# Editing a minibinder against 4a-hydroxytetrahydrobiopterin dehydratase

Our target is 4a-hydroxytetrahydrobiopterin dehydratase from Chloroflexota.

Target sequence: MEELANQKCVACDRGAPKADDGLIHQFLQTSDDWDLVKEDDIPKLMRIYKFNNFKSALEFSNLIGDMAEEEGHHPLIITEWGKVTIKWWTHKIKNLHLNDLIAAAKTENLYINVSQ

Starting binder: RYEPLSKDWNPYVNPKDYKNVKYYEYEIDGYVIVIYELDDDKTGKIIYLIAIYDKDGKVIFEMIRIRKKQ

Co-folded model of the target and the binder:
């Protein structure tokens, strides 16, 4: 988790390799809050974050957006009253890439920082 | 009994490798929801394998979730 969060996302071409399955499993094993889902045959890393109101959920969503712009890698963010759903995957390869694990780890650090 | 998950994206988690396996199957409006709970003694965690099958028996959703026991 922490080693991933310290890495930088890299440019990804259509021929880029998918994320290592062992690393994905290790991420799920250490996180306790992330899920591996497969929707429309596309694997994605997903977590739901809970908040006490819409303002806090929206503020967190904007922090994720800022990080996504810095990394050049972007997620699906669904913001609702008291809840943010985040999904990471790499569109170009329709699969998980190392960038998705990096981004998920950075998302987690952002949450830890705002939740104390 | 349904296969836990598609082999192509879950090579590391096989229910046959675990001693304590719980299997749940629910049918709602022709859809089938399948849940495997795998007790991983090595880590002290539960691995959930979840799948939803449509009316034609095609998998339309899959999930791997790993959580601490209570």
């Amino acid at each position: 988790m922490e080693e991933l969060a310290n890495q930088k996302c890299v440019a990804c071409d259509r021929g880029a390799p998918k994320a290592d399955d062992g690393l994905i499993h290790q991420f799920l094993q250490t996180s306790d809050d992330w899920d591996l889902v497969k929707e429309d045959d596309i694997p994605k890393l997903m977590r739901i974050y809970k908040f006490n109101n819409f303002k806090s959920a929206l503020e967190f969503s904007n922090l994720i957006g800022d990080m996504a712009e810095e990394e050049g890698h972007h997620p699906l963010i669904i913001t609702e009253w008291g809840k943010v759903t985040i999904k990471w995957w790499t569109h170009k390869i329709k699969n998980l890439h190392l960038n998705d694990l990096i981004a998920a780890a950075k998302t987690e650090n952002l949450y830890i920082n705002v939740s104390q | 009994r349904y296969e836990p998950l598609s082999k192509d994206w879950n090579p590391y988690v096989n229910p046959k490798d675990y001693k304590n396996v719980k299997y749940y199957e629910y049918e709602i409006d022709g859809y089938v929801i399948v849940i495997y709970e795998l007790d991983d003694d090595k880590t002290g965690k539960i691995i959930y394998l979840i799948a939803i099958y449509d009316k034609d028996g095609k998998v339309i959703f899959e999930m791997i979730r790993i959580r601490k026991k209570q």

Every structure here is modelled, and every effect on binding is computed from those models rather than measured.

## Step 1: Tyr12Trp + Arg67Tyr + Lys68Gly

We begin with the binder's Tyr12, in helix 1, which rests on the target's Asp21 and Gly22. Binder Arg67, on strand 4, hydrogen-bonds to the target backbone from Asp32 to Trp34 and pairs with Asp35, while neighbouring Lys68 pairs with target Asp32.

Computed binding goes down sharply, and no reliable complex emerges. Removing two positive charges beside an acidic patch is a plausible cause.

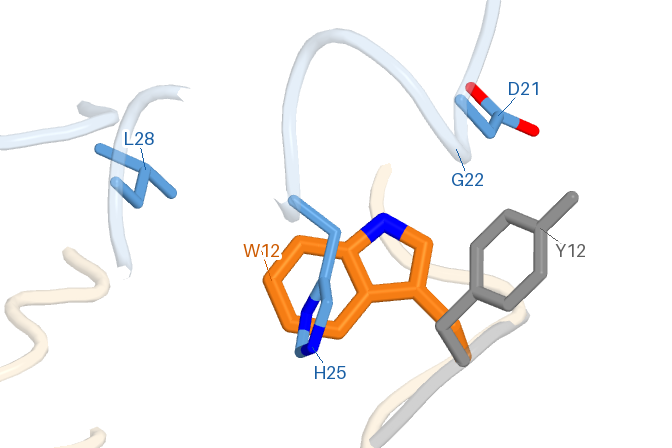
Tyr12Trp near target Asp21, Gly22, His25 and Leu28, with the old side chain gray, the new one orange and target residues blue. Only one of the repeated predictions is pictured each time, with dashes for its possible hydrogen bonds; the text follows the consensus of the predictions, so the two can differ.

## Step 2: Glu62Arg + Ile66Thr + Lys68Arg

The starting design remains our incumbent, the best so far. On strand 4, its Glu62 pairs backbones with target Lys38, and its Ile66 touches target Leu28 and Gln29. Its Lys68 meets target Asp32.

These edits are predicted to destabilize the complex severely, leaving the binder's placement uncertain. Arginine may repel Lys38, and threonine offers Leu28 less nonpolar surface.

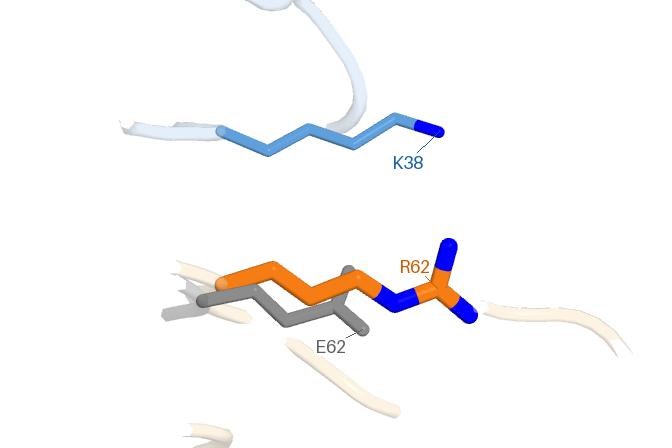
Glu62Arg beside target Lys38.

## Step 3: Ile66Trp + Arg67His

Binder Ile66 leans on the target helix at Leu28 and Gln29, while Arg67 holds the target's Asp32–Trp34 loop and Asp35.

Predicted affinity decreases. Tryptophan additionally reaches target His25, but the new histidine only grazes the loop. Losing arginine's hydrogen bonds and salt bridge probably outweighs the extra packing.

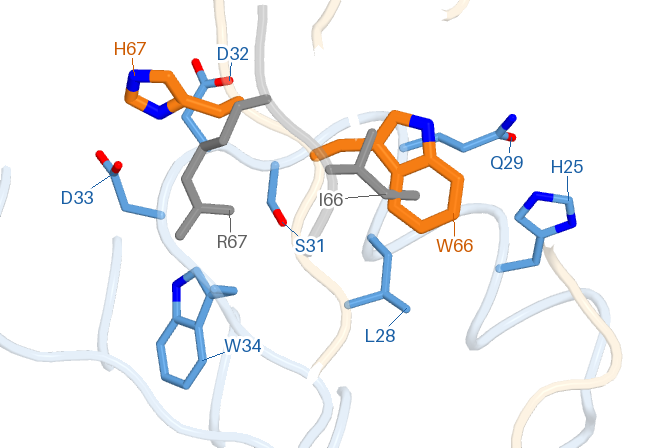
Ile66Trp + Arg67His with target His25, Leu28, Gln29 and the loop around Asp32.

## Step 4: Asp40Ser + Arg65Phe

The binder's Asp40, on strand 2, just brushes target Gln29. Its Arg65, on strand 4, forms a salt bridge with target Asp35.

By the model, this variant is far less likely to bind. We have no dependable structure, but phenylalanine cannot make that bridge, so it is the natural suspect.

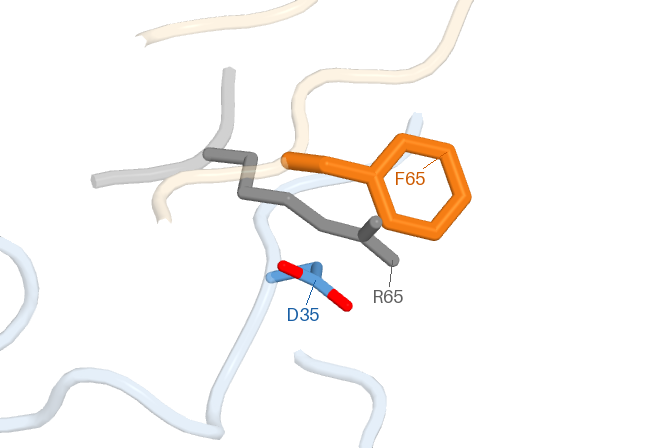
Arg65Phe beside target Asp35.

## Step 5: Val13Leu + Glu62Asp + Met63Arg

Binder Val13, in a loop, skims target His25. Along strand 4, Glu62 lies against target Lys38, and Met63 covers target Asp35 and Val37.

We see a large decrease in predicted affinity. Arg63 gains a salt bridge to Asp35, but Asp62 keeps only its backbone bond, and binder Phe61 and Ile64 lose packing. The new charge pair apparently cannot make up for a looser strand.

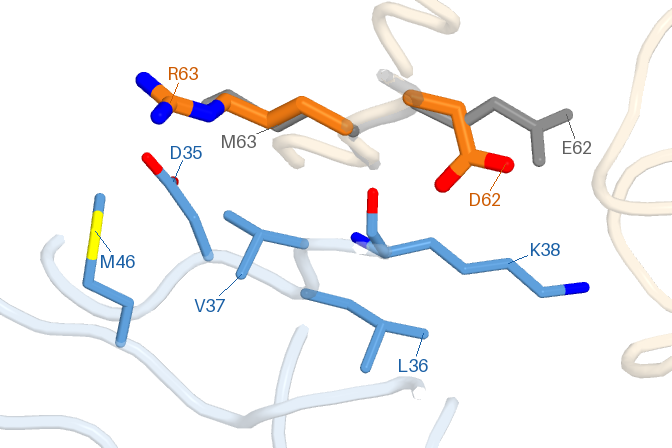
Glu62Asp + Met63Arg along target Asp35 to Lys38.

## Step 6: Glu62Asp + Met63Leu

Again we edit the binder's Glu62, opposite target Lys38, and its Met63, over target Asp35 and Val37.

The pair is predicted to be harmful. Asp62 forms a salt bridge with Lys38, yet Leu63 touches only Val37. Methionine's long, flexible, uncharged side chain may fit better, though neither edit is tested alone.

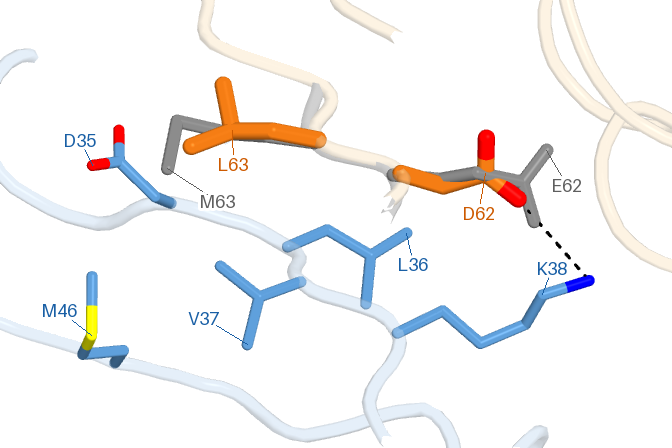
Glu62Asp + Met63Leu along target Asp35 to Lys38.

## Step 7: Glu62Phe + Met63Lys + Ile66Thr

Those same binder residues now change together with Ile66, which contacts target Leu28 and Gln29.

Computed binding goes down steeply, and the model cannot settle on an arrangement. Without contacts to inspect, we cannot say which edit matters most.

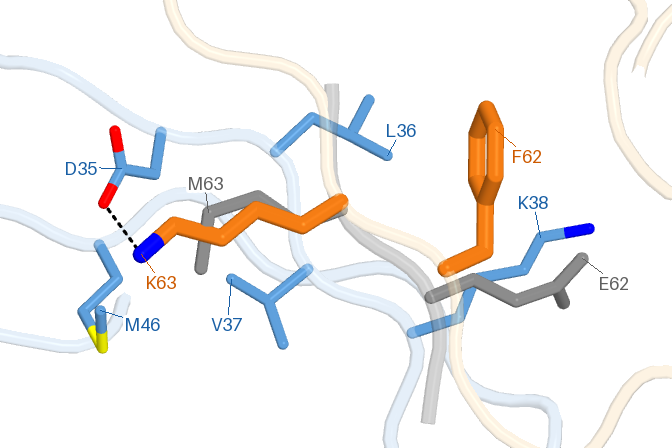
Glu62Phe + Met63Lys along target Asp35 to Lys38.

## Step 8: Trp9Leu

Let's turn to the binder's helix 1, where Trp9 spreads across target Leu36, Val37 and Lys38.

This edit is predicted to be harmless but brings no clear gain, so the incumbent stays. Leucine still reaches Leu36 and Lys38, suggesting that the large ring is dispensable.

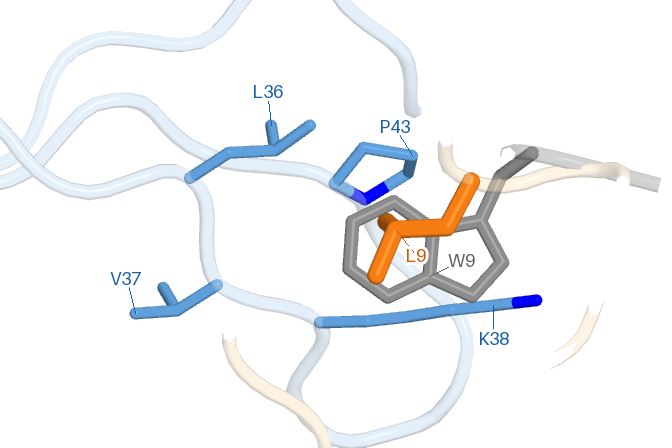
Trp9Leu with target Leu36, Val37, Lys38 and Pro43.

## Step 9: Pro4Ala

Pro4 sits in a binder loop and makes no lasting contact with the target.

Predicted affinity increases, and Ala4 joins the incumbent. Alanine makes no lasting contact either, so the interface doesn't explain the gain. Perhaps removing proline's backbone constraint lets the loop relax.

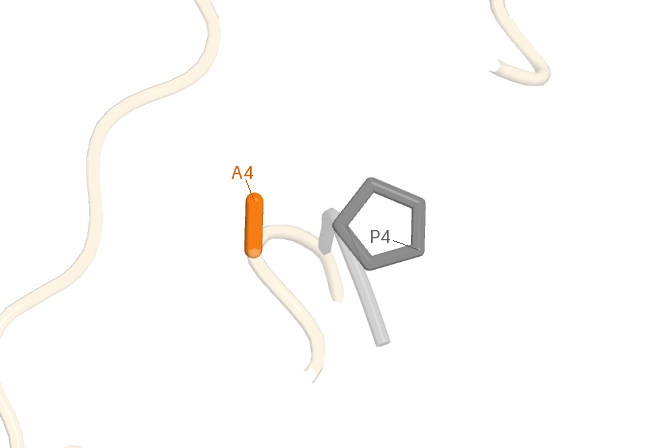
Pro4Ala, with no target residue near enough to draw.

## Step 10: Trp9Met + Pro11Lys + Val59Thr

In helix 1, binder Trp9 covers target Leu36 to Lys38, and Pro11 touches target Asp21. Val59, in a binder loop, has no regular target partner.

The combination is predicted to stabilize the complex, and all three edits carry forward. Met9 retains Leu36 and Lys38, and Lys11 forms a salt bridge with Asp21. Binder Tyr12 gains hydrogen bonds to target Asp21 and His25, plus contact with Ile24. A better hold on this end of the target helix may offset packing lost at its Leu28 and Gln29.

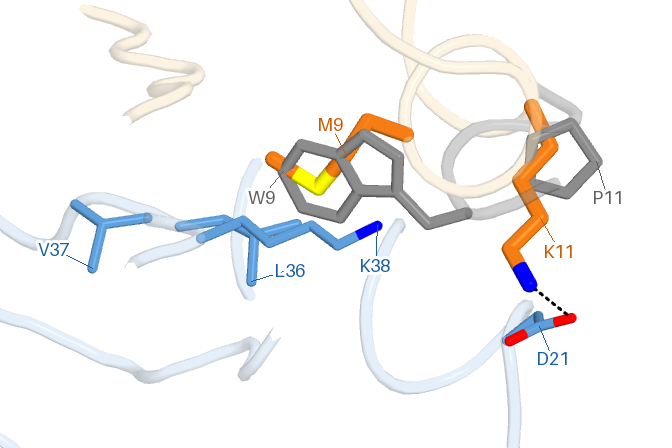
Trp9Met + Pro11Lys with target Asp21 and Leu36 to Lys38.

## Step 11: Lys45Phe + Arg65Met

From strand 3, binder Lys45 hydrogen-bonds to the backbone of target Gln29 and pairs with Asp32. Binder Arg65 pairs with target Asp35.

The model finds this design much less likely to bind than the incumbent. Phe45 scarcely reaches Gln29, and Met65 touches Asp35 without a charge to offer. Both salt bridges vanish, which probably accounts for much of the drop.

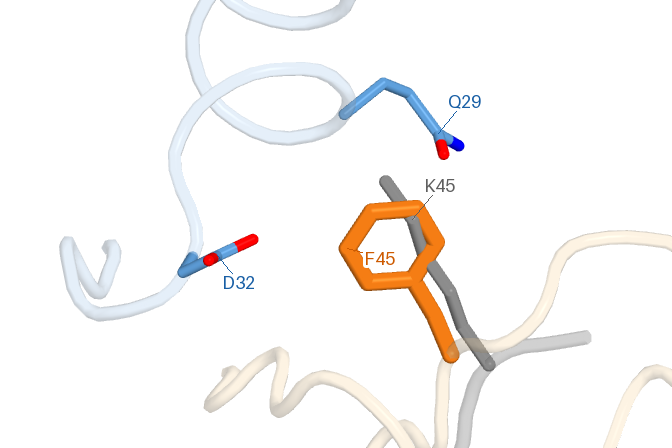
Lys45Phe near target Gln29 and Asp32.

## Step 12: Glu62Leu

In the incumbent, Glu62 meets target Lys38 through a backbone hydrogen bond, packing and now a salt bridge.

Computed binding goes down. Leucine keeps the backbone bond and packing but loses the bridge, so a negative charge near Lys38 seems useful.

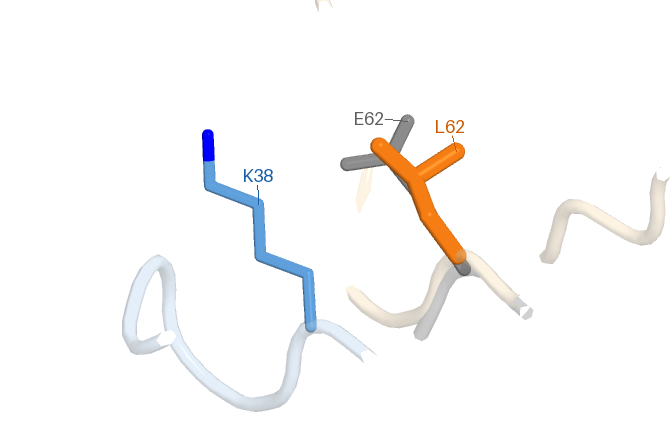
Glu62Leu beside target Lys38.

## Step 13: Tyr23Arg

The binder's Tyr23 lies on strand 1, without any consistent target contact.

Predicted affinity is essentially unchanged, and the edit is not kept. Arginine finds no steady partner either. Notice that binder Glu62 loses its bridge to target Lys38 at no evident cost, so having the charge nearby may be enough.

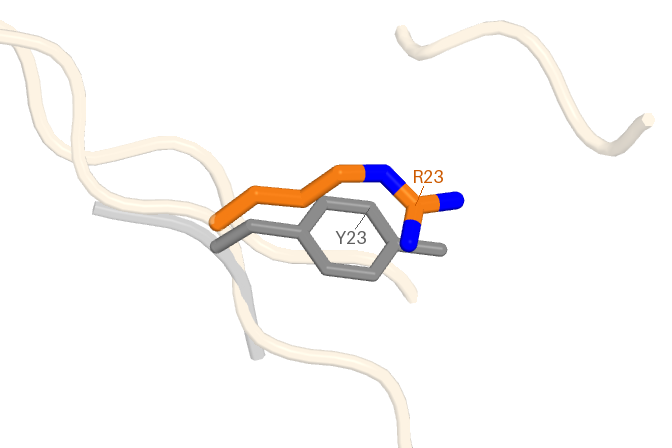
Tyr23Arg, with no target residue close enough to show.

## Step 14: Lys45Arg + Phe61Glu + Lys68Arg

Both binder lysines pair with target Asp32, and Lys45 also bonds to the backbone of target Gln29. On strand 4, Phe61 lies over target Val37 and Glu39.

Together, the edits are predicted to destabilize the complex. Both arginines preserve the Asp32 bridges, but the Gln29 bond disappears, and Glu61 sits close to the similarly charged Glu39. Repulsion there probably contributes.

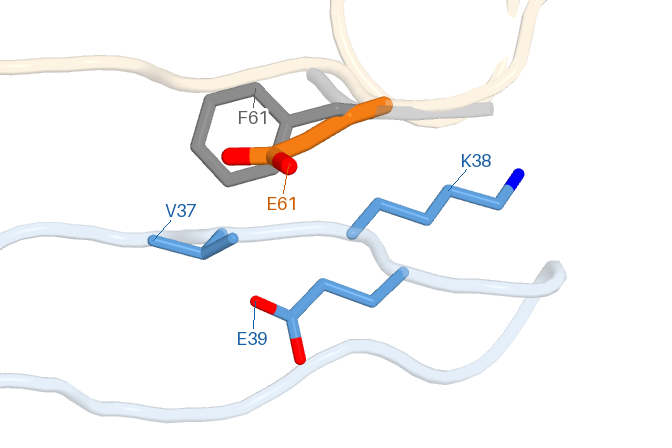
Phe61Glu with target Val37, Lys38 and Glu39.

## Step 15: Tyr12Ile + Ile60Phe

Binder Tyr12 hydrogen-bonds to target Asp21 and His25 and also touches Ile24 and Leu36. Ile60, at the start of the binder's strand 4, only skims target Lys38 to Asp40.

Computed binding goes up, giving us a new incumbent. Ile12 nestles against Asp21, Ile24 and His25, while Phe60 makes a backbone hydrogen bond with target Asp40. The binder's Ser6, Thr43 and Ile64 pick up target Lys38, Gln29 and Leu28, respectively, although its Lys11 and Glu62 lose their salt bridges. Longer strand pairing may explain the gain, but we cannot credit either edit alone.

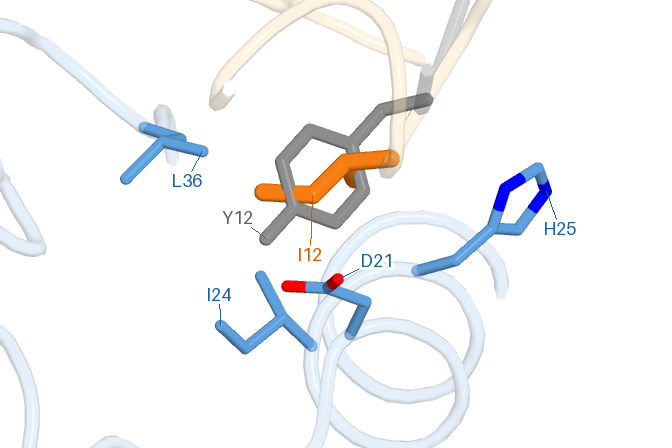
Tyr12Ile with target Asp21, Ile24, His25 and Leu36.

## Step 16: Lys11Glu + Glu62Asn + Ile64Phe

Binder Lys11 now hardly reaches target Asp21, and Glu62 lies against target Lys38. Midway along strand 4, Ile64 contacts target Leu28 and Leu36 and pairs backbones with the latter.

This set is predicted to be very harmful. Glu11 remains marginal, Asn62 keeps only its backbone bond, and binder Arg67 loses its bond to target Asp33. Phe64 retains isoleucine's contacts, though its bulk may shift the strand.

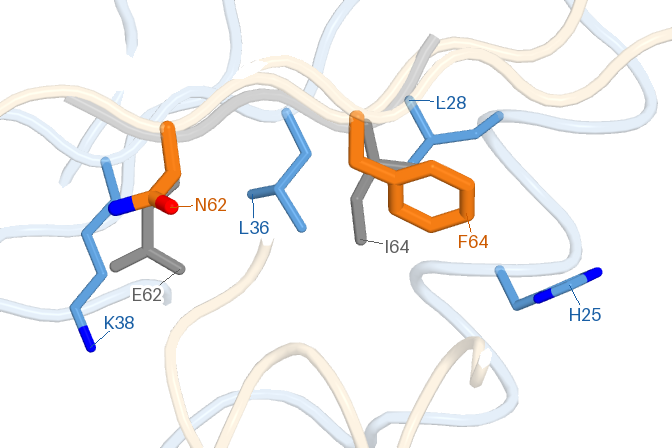
Glu62Asn + Ile64Phe with target His25, Leu28, Leu36 and Lys38.

## Step 17: Met9Ile + Arg65Tyr + Arg67Lys

Binder Met9 rests on target Leu36 and Lys38. Both binder arginines pair with target Asp35, and Arg67 also bonds to the backbone of the adjoining loop.

Predicted affinity decreases dramatically, with no trustworthy bound structure. Tyrosine removes a charge, and lysine probably cannot reproduce the spread of hydrogen bonds that arginine donates.

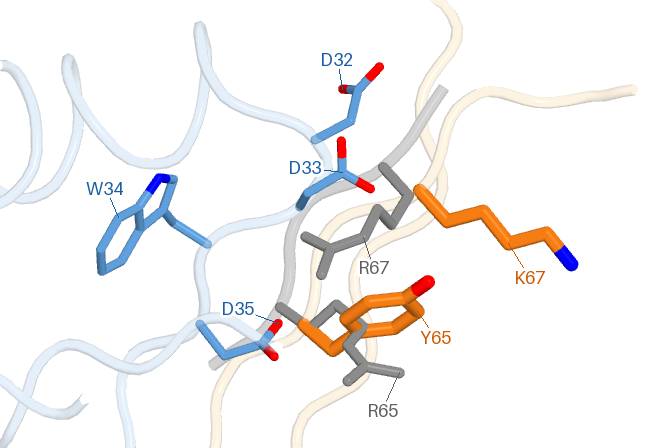
Arg65Tyr + Arg67Lys with target Asp32 to Asp35.

## The resulting design: Pro4Ala + Trp9Met + Pro11Lys + Tyr12Ile + Val59Thr + Ile60Phe

Our best design is the incumbent from step 15. Its interface is confidently modelled, and its predicted affinity is far above that of the start.

Final binder: RYEALSKDMNKIVNPKDYKNVKYYEYEIDGYVIVIYELDDDKTGKIIYLIAIYDKDGKTFFEMIRIRKKQ

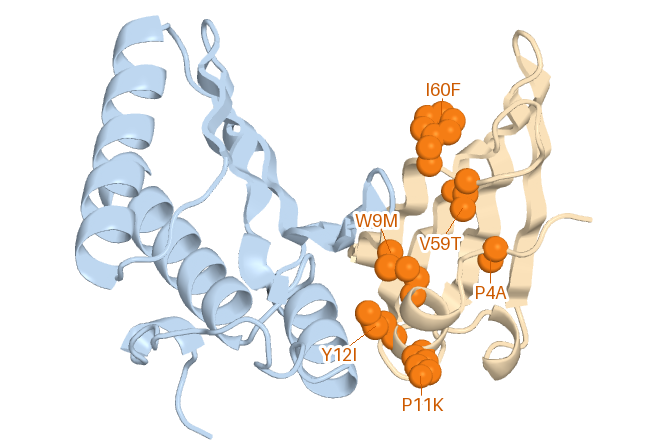
The final complex, with the target pale blue, the binder pale orange and side chains that differ from the start as orange spheres.

So what does this target want? The predictions favor a binder strand that pairs with the target backbone at Leu36, Lys38 and Asp40. Along it, the binder's hydrophobic Phe61, Met63, Ile64 and Ile66 cover target Val37, Leu36 and Leu28, and glutamate is preferred to leucine at binder position 62.

They also favor positive charge facing target Asp32 and Asp35, supplied by binder Lys45, Arg65, Arg67 and Lys68, with Arg67 gripping the loop backbone as well. Helix 1 is more forgiving: medium-sized hydrophobic residues suffice at binder positions 9 and 12.

The predictions argue against removing those positive charges, placing like charges near target Lys38 or Glu39, or putting aromatic bulk at binder positions 64 and 66. Those warnings come from combined edits, so they tell us more about each patch than about any single residue.